# Mutating a minibinder against a PABS domain-containing protein

A methionine on a target helix stood out in the modelled binding site, its flexible, nonpolar side chain surrounded by binder residues. Beside that helix ran a strand with an edge open to backbone pairing. The target was a eukaryotic PABS domain-containing protein, possibly a single domain of it, and the binder had 64 residues. All structures and binding outcomes here were computed, and none was measured.

Target sequence: MWPGQAMTLKVNQILHHEKSKYQDVLVFESSDHGTVLVLDNVIQCTERDEFSYQEMITHLAMNSHPNPKSVLVIGGGDGGVLREVVKHDTVESAILCDIDEAVIRVSKKYLPGMSISFQHPSVQTHIGDGFKFLADRKNEFDVIITDSSDPEGPAETLFQKPYFELLFGALKEGGVITTQGCTHCPSSFTL

Starting design: MSLFEKVLEVVEEYLVKKGKYELLEVSEDDDDDDISYLYLKDKNGRKWVVEISDKGFIKVKFEN

A model of the two together, with the target as the first chain:
Amino acid sequence: MWPGQAMTLKVNQILHHEKSKYQDVLVFESSDHGTVLVLDNVIQCTERDEFSYQEMITHLAMNSHPNPKSVLVIGGGDGGVLREVVKHDTVESAILCDIDEAVIRVSKKYLPGMSISFQHPSVQTHIGDGFKFLADRKNEFDVIITDSSDPEGPAETLFQKPYFELLFGALKEGGVITTQGCTHCPSSFTL
Amino acid sequence: MSLFEKVLEVVEEYLVKKGKYELLEVSEDDDDDDISYLYLKDKNGRKWVVEISDKGFIKVKFEN
Repeated sequence: MWPGQAMTLKVNQILHHEKSKYQDVLVFESSDHGTVLVLDNVIQCTERDEFSYQEMITHLAMNSHPNPKSVLVIGGGDGGVLREVVKHDTVESAILCDIDEAVIRVSKKYLPGMSISFQHPSVQTHIGDGFKFLADRKNEFDVIITDSSDPEGPAETLFQKPYFELLFGALKEGGVITTQGCTHCPSSFTL
Repeated sequence: MSLFEKVLEVVEEYLVKKGKYELLEVSEDDDDDDISYLYLKDKNGRKWVVEISDKGFIKVKFEN
């Protein structure tokens, strides 16, 4: 059962629609969930519901690590996870790596409650492929938070195992990886 | 403390005690002692599964 698939969002107004190099980016105002970000027709977040998911995936790892100083966020270009990361005063460096600059740019314009995080002095943004970003980094991060959520899917056999090996290689001793599981916002909406 | 014990403490002190979530069940995989599960419910009635591996991996998802 997919709980998010039982919910339909009503679109009050389209705020932005753009085809980036990587994906279709849609932002709309919903009747009941505030501003909604959609990538390739999949709802990524809503203003109403993003907070509890961002808190869960971020703070379980951050509070389970004794002293997280260096944090990597892969994906999460809306800035929500990054916002929760920088709430921890132990953080000296937080890097967000997202392949699609359009997601960050659009989120800065339409999702300020999440994207304010990009202005934090500890934050660096890297636009690029997460796999390539990790290839040269060993024993560097205390916490890694990633949106690679389904290691058991059909694509897993070619890309997921090398990716997880890179993730664990990039961790410092005692480091923690948190993955965003199937993030199922509602899969349908009415324009 | 194991990662599981650290995560459970975080859940109890920061999520449950503060009224944000209800802890429904704690279980371990009978075939793999390195993997544990926490089952939670949030204020909106959504159910969550937190999977913890003592290898340093946490997976957060909605319950199937």

The binder's fourth strand paired with target I177, T179 and G181, while its first helix and other strands covered the target helix bearing the methionine, M56. Each trial mutated the working design, meaning the best one so far.

## 1. I58W

I58W was predicted to bind far worse than the starting design. On the binder's fourth strand, I58 had nestled against target A61, V176 and T178, with backbone hydrogen bonds to I177 and T179. The mutant could not be placed reliably, perhaps because tryptophan was too bulky to fit between helix and strand.

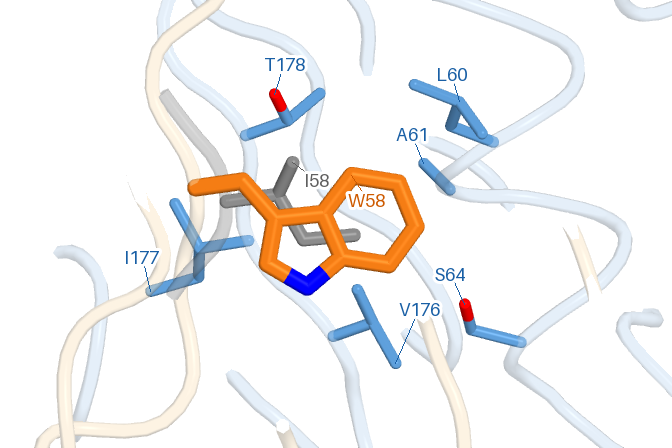
I58W, with the old side chain gray, the new one orange and target residues, including A61, V176 and T178, blue. Dashes in these pictures mark polar contacts in a single prediction; the text goes by what most predictions agree on, which may be fewer bonds.

## 2. I58Q

The calculation strongly disfavored I58Q as well. No credible complex emerged to replace the isoleucine's packing and strand pairing. Glutamine is much smaller than tryptophan, so the likelier cost here was burying a polar amide in largely nonpolar surroundings.

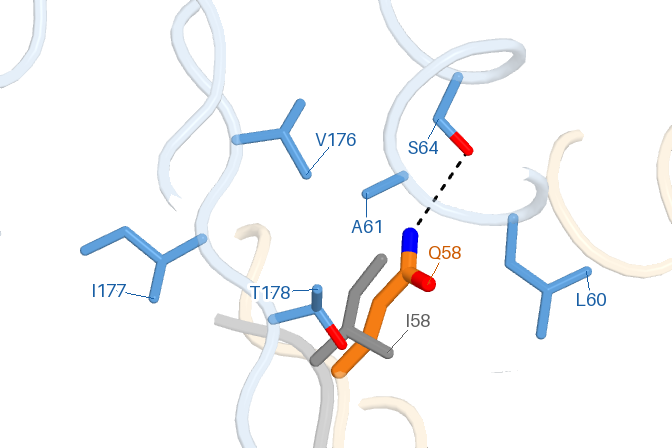
I58Q among target L60, A61, V176 and T178.

## 3. K6N/L40I

Predicted binding was essentially unchanged by K6N/L40I, and neither mutation was kept. Binder position 6, in the first helix, still touched target S64, and position 40, in the second strand, still met M56. Elsewhere, binder V7 reached target L60 and binder K20 and Y21 reached target F51, while binder L15 left M56.

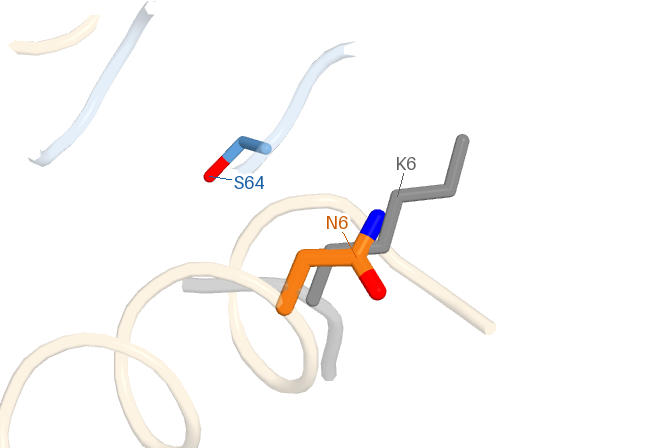
K6N beside target S64.

## 4. I58L/E63V

With I58L/E63V, predicted affinity was lower. Binder L58 retained the isoleucine's neighbors and added target L60, but lost the backbone pairing with T179 and bonded to T178 instead. Binder E63 had only grazed target P3, and valine made no lasting contact. Leucine's different branching may have shifted the strand, although the mutations were not separated.

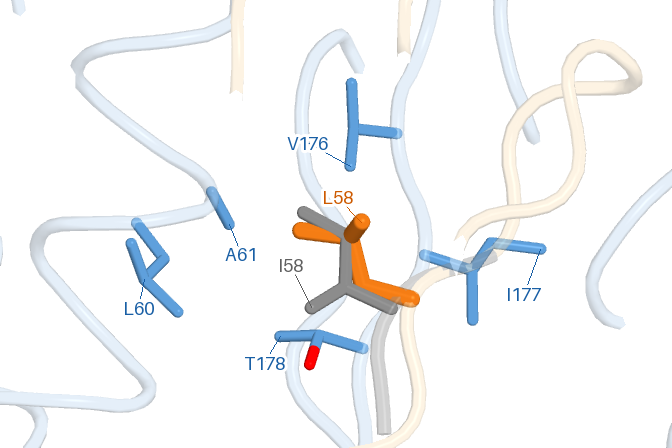
I58L with target L60, A61, V176 and T178.

## 5. L3M/I58N

By the model, L3M/I58N was far less likely to bind. Binder L3, in the first helix, had merely brushed target S64 and V176, whereas I58 had been tucked into the interface. The mutant had no dependable bound arrangement. Its resemblance to I58Q pointed to the polar asparagine, without clearing L3M.

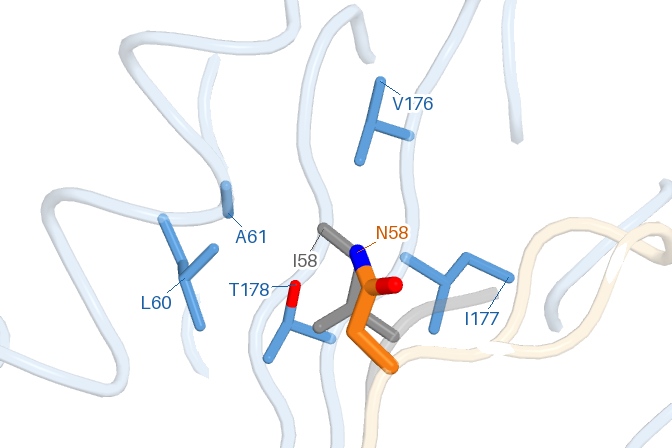
I58N near target A61, V176 and T178.

## 6. K6N

K6N alone was predicted to bind worse. The asparagine stayed against target S64 and even added a hydrogen bond to its backbone, so contacts did not explain the loss. Asparagine's poor helix-forming tendency might have contributed, in which case L40I presumably compensated in trial 3.

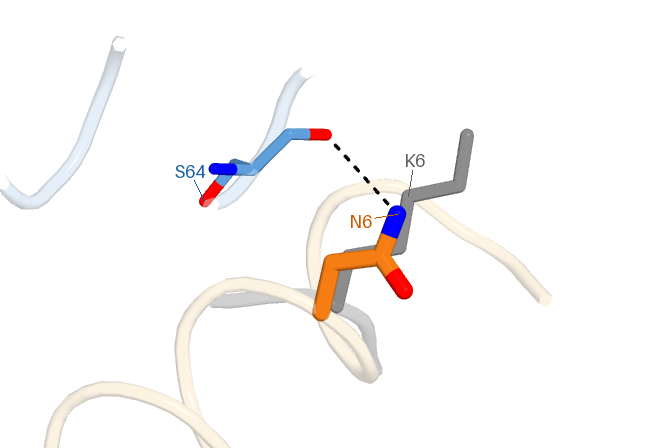
K6N next to target S64.

## 7. K20M

K20M left predicted affinity about level and was not kept. This binder loop position lost its salt bridge to target E55, and methionine found no stable partner. Binder I58 traded target A61 for L60, and binder F62 reached target C185. The charge pair appeared dispensable, as salt bridges open to water often are.

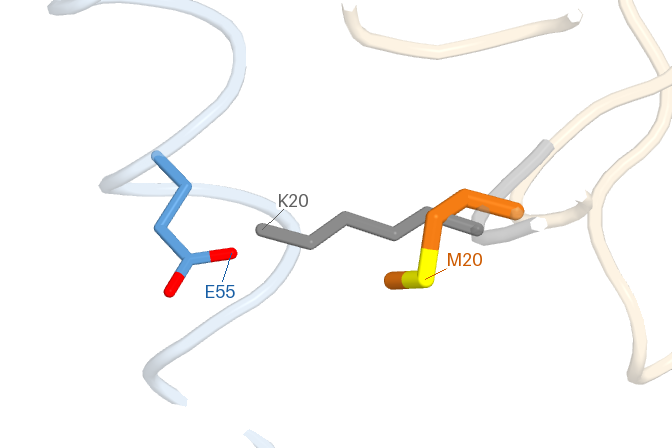
K20M near target E55.

## 8. K6N/G56F

Predicted binding was greatly reduced by K6N/G56F. Binder K6 had rested on target S64, and binder G56, in the fourth strand, had paired with the backbone of target I177; the mutant yielded no trustworthy complex. Since K6N alone cost less, phenylalanine probably added harm, by crowding the strand or resisting a conformation open to glycine.

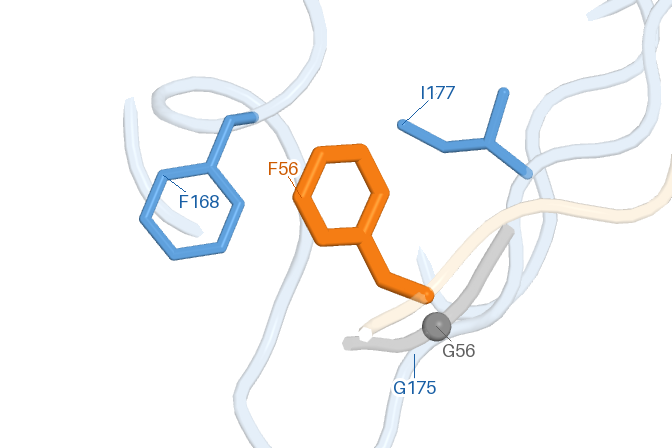
G56F with target F168, G175 and I177.

## 9. I58Y/K59L

I58Y/K59L was heavily disfavored by the calculation, so the starting sequence remained the working design. Binder K59 had lain along target T179 and G181, next to the enclosed I58. The mutant's placement was too uncertain to read contacts from. An oversized ring at 58 would agree with I58W, though K59L's share was unknown.

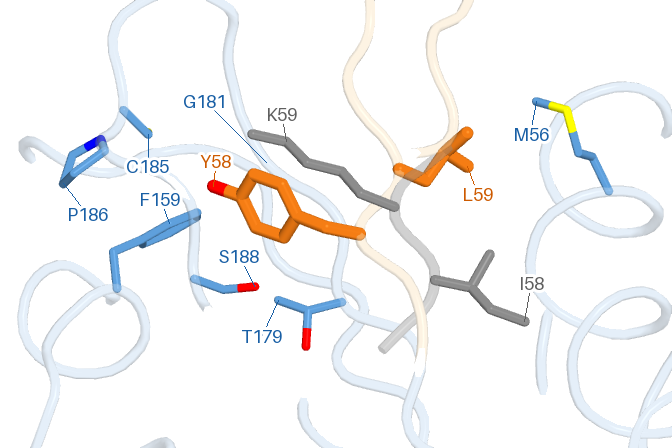
I58Y/K59L with target residues including M56, T179 and G181.

## 10. L15F/K61E

L15F/K61E was predicted to bind better and became the working design. In the binder's first helix, L15 had touched only target M56, whereas F15 spanned E55, M56 and L60. On the fourth strand, E61 settled against target G181, which lysine had scarcely reached. Binder I58 gained target L60, and binder R46 lost its hydrogen bond to target S52. Either broader helix coverage or replacement of the lysine could have helped.

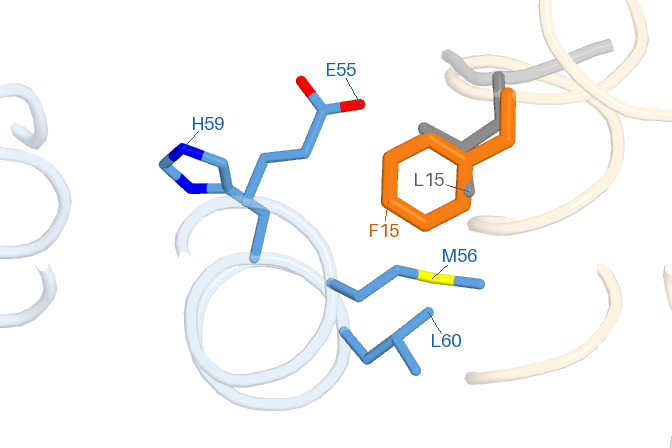
L15F facing target E55, M56, H59 and L60.

## 11. F15L/E61A

The calculation rated F15L/E61A about equal to the working design, which was retained. Binder L15 fell back to target M56 alone, while A61 kept the contact with target G181. This variant differed from the start only by K61A, suggesting that removing the lysine mattered in trial 10 and that glutamate itself was unnecessary.

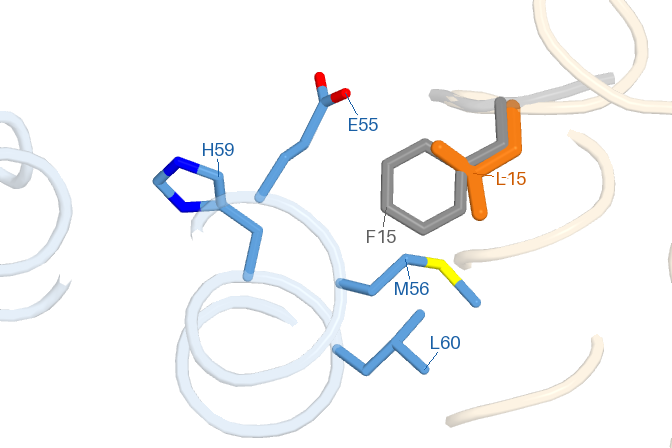
F15L facing target E55, M56, H59 and L60.

## 12. V60H/F62I

V60H/F62I made the design less likely to bind, by the model. On the fourth strand, H60 preserved valine's backbone pairing and contact with target M56, adding I57, L60 and a hydrogen bond to T178. Binder position 62 moved from target Y53 to P3, and binder L3 lost target V176. Burying a polar imidazole or giving up aromatic packing may have outweighed the new contacts.

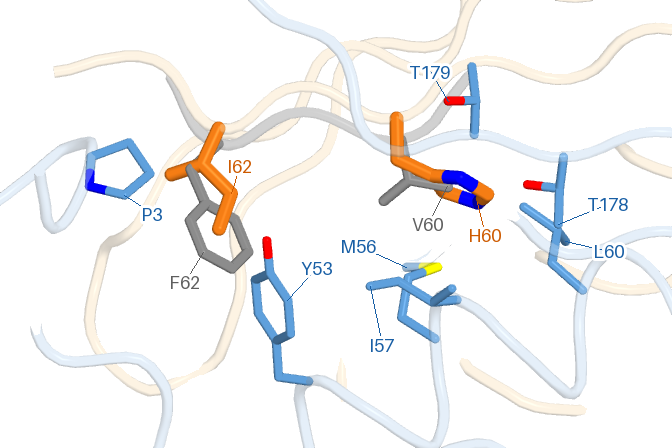
V60H/F62I with target P3, Y53, M56, I57 and T178.

## 13. Y21F/K55I

Predicted affinity was higher with Y21F/K55I, and both mutations were carried forward. In the binder's first strand, F21 lay on target M56 as tyrosine had. Binder loop residue K55 had hardly met target F168, whereas I55 packed against F168 and L191. That nonpolar contact was a plausible source of the gain, but removing the tyrosine hydroxyl could also have contributed.

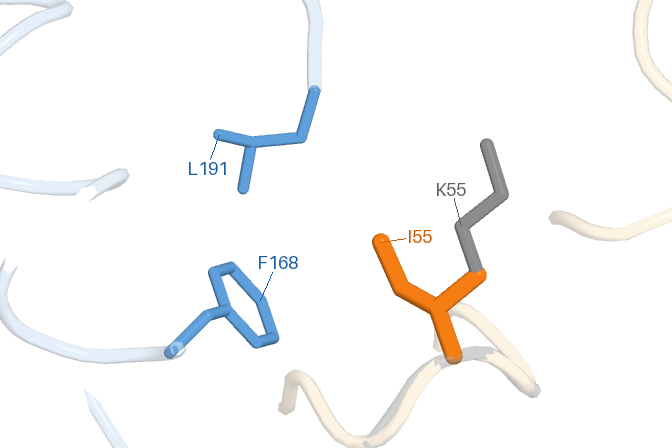
K55I beside target F168 and L191.

## 14. F15M

F15M reduced predicted binding. Methionine kept target M56 and L60 but lost E55, and binder Y14 parted from target N63. Leucine had also lacked the E55 contact in trial 11, with no evident penalty alongside E61A, so that loss was a weak explanation. Methionine's greater flexibility may have made it costlier to hold in place.

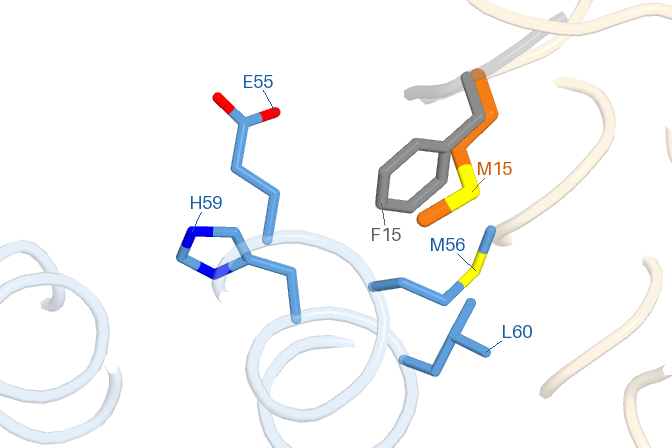
F15M with target E55, M56, H59 and L60.

## 15. E61Q

E61Q was predicted to bind about as well as the working design and was not adopted. Glutamine stayed against target G181. Binder F15, K20 and F21 gained target F51, while contacts with target E55 and S52 were lost. A negative charge at binder position 61 again seemed optional.

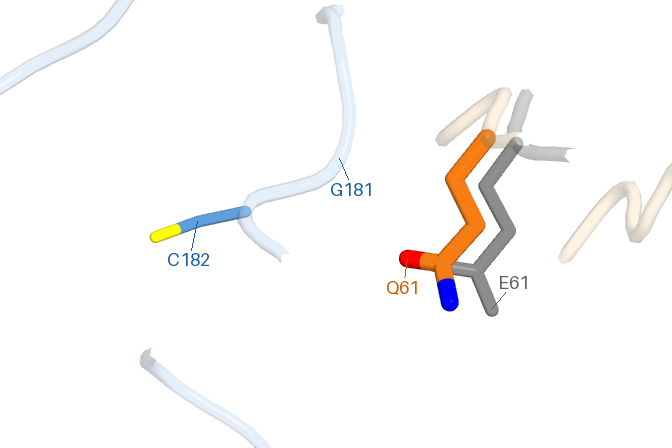
E61Q near target G181 and C182.

## 16. Y14L/I58Q

Predicted affinity was far lower for Y14L/I58Q. Binder Y14, in the first helix, had leaned on target N63, and binder I58 on target L60, A61, V176 and T178. No reliable complex was obtained. The effect of Y14L was not isolated, but the result echoed I58Q alone despite the intervening gains.

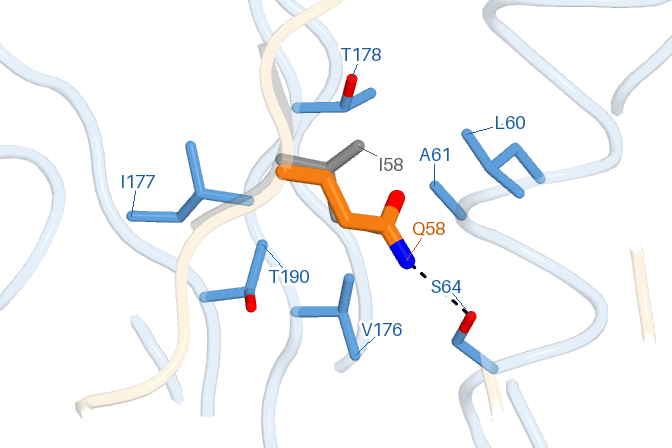
I58Q among target L60, A61, V176 and T178.

## 17. K20T

The calculation was nearly indifferent to K20T, so lysine stayed. Threonine gave up the salt bridge to target E55 and formed no persistent contact, while binder F21 picked up target S52. As with K20M, the charge pair seemed to contribute little.

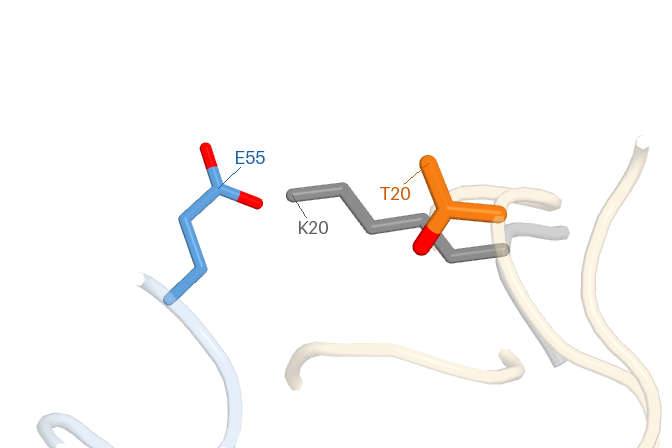
K20T near target E55.

## 18. F57L

F57L improved predicted binding and entered the working design. On the binder's fourth strand, F57 had contacted target F164, F168, I177 and T179; leucine kept only F164 and I177. The contacts alone did not explain the gain, though a smaller nonpolar side chain may have fitted with less strain beside binder I55.

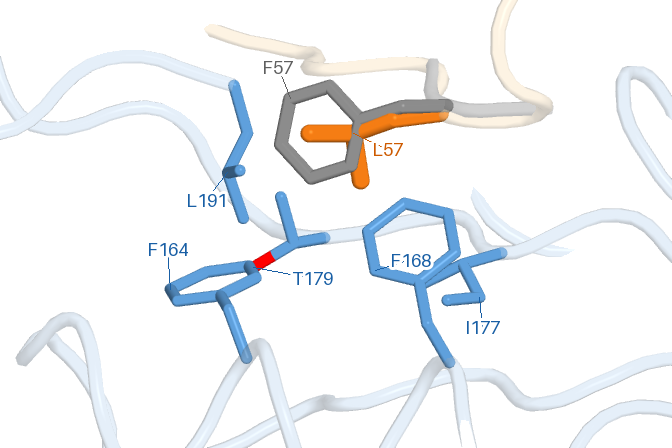
F57L with target F164, F168, I177 and T179.

## The final design and what the predictions favored

The best design came from trial 18, carried L15F/Y21F/K55I/F57L/K61E, and was predicted to bind far better than the start, with a confidently modelled interface.

Final design: MSLFEKVLEVVEEYFVKKGKFELLEVSEDDDDDDISYLYLKDKNGRKWVVEISDIGLIKVEFEN

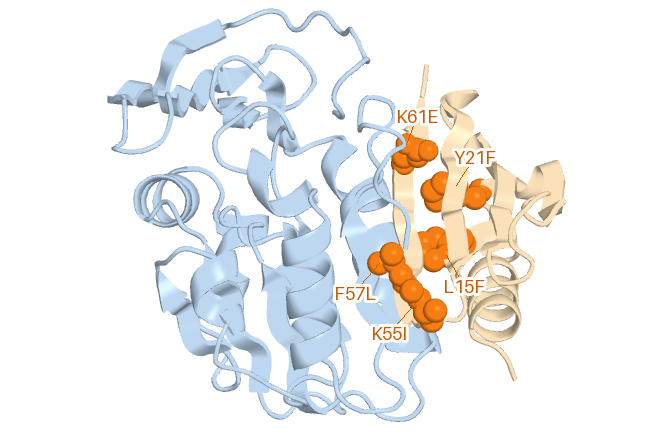
The final complex, with the target pale blue, the binder pale orange and side chains that differ from the start as orange spheres.

The predictions favored a binder strand whose G56, I58 and V60 paired with the backbone of target I177, T179 and G181. Isoleucine was the preferred residue at 58: every variant with an aromatic or amide side chain there was strongly disfavored, and even leucine, tested with E63V, fell short. Leucine was preferred over phenylalanine at binder position 57, with I55 covering target F168 nearby. At binder position 61, glutamate, glutamine and alanine all appeared acceptable, and lysine probably less so.

Over target M56 and L60, the favored designs laid a nonpolar surface of binder V10, F15, F21, W48 and V50, while the salt bridge from binder K20 was optional. The predictions argued against methionine at binder position 15, K6N on its own, and the combinations K6N/G56F and V60H/F62I. Overall, they favored intact strand pairing and well-fitted nonpolar side chains over extra bulk or added polar contacts.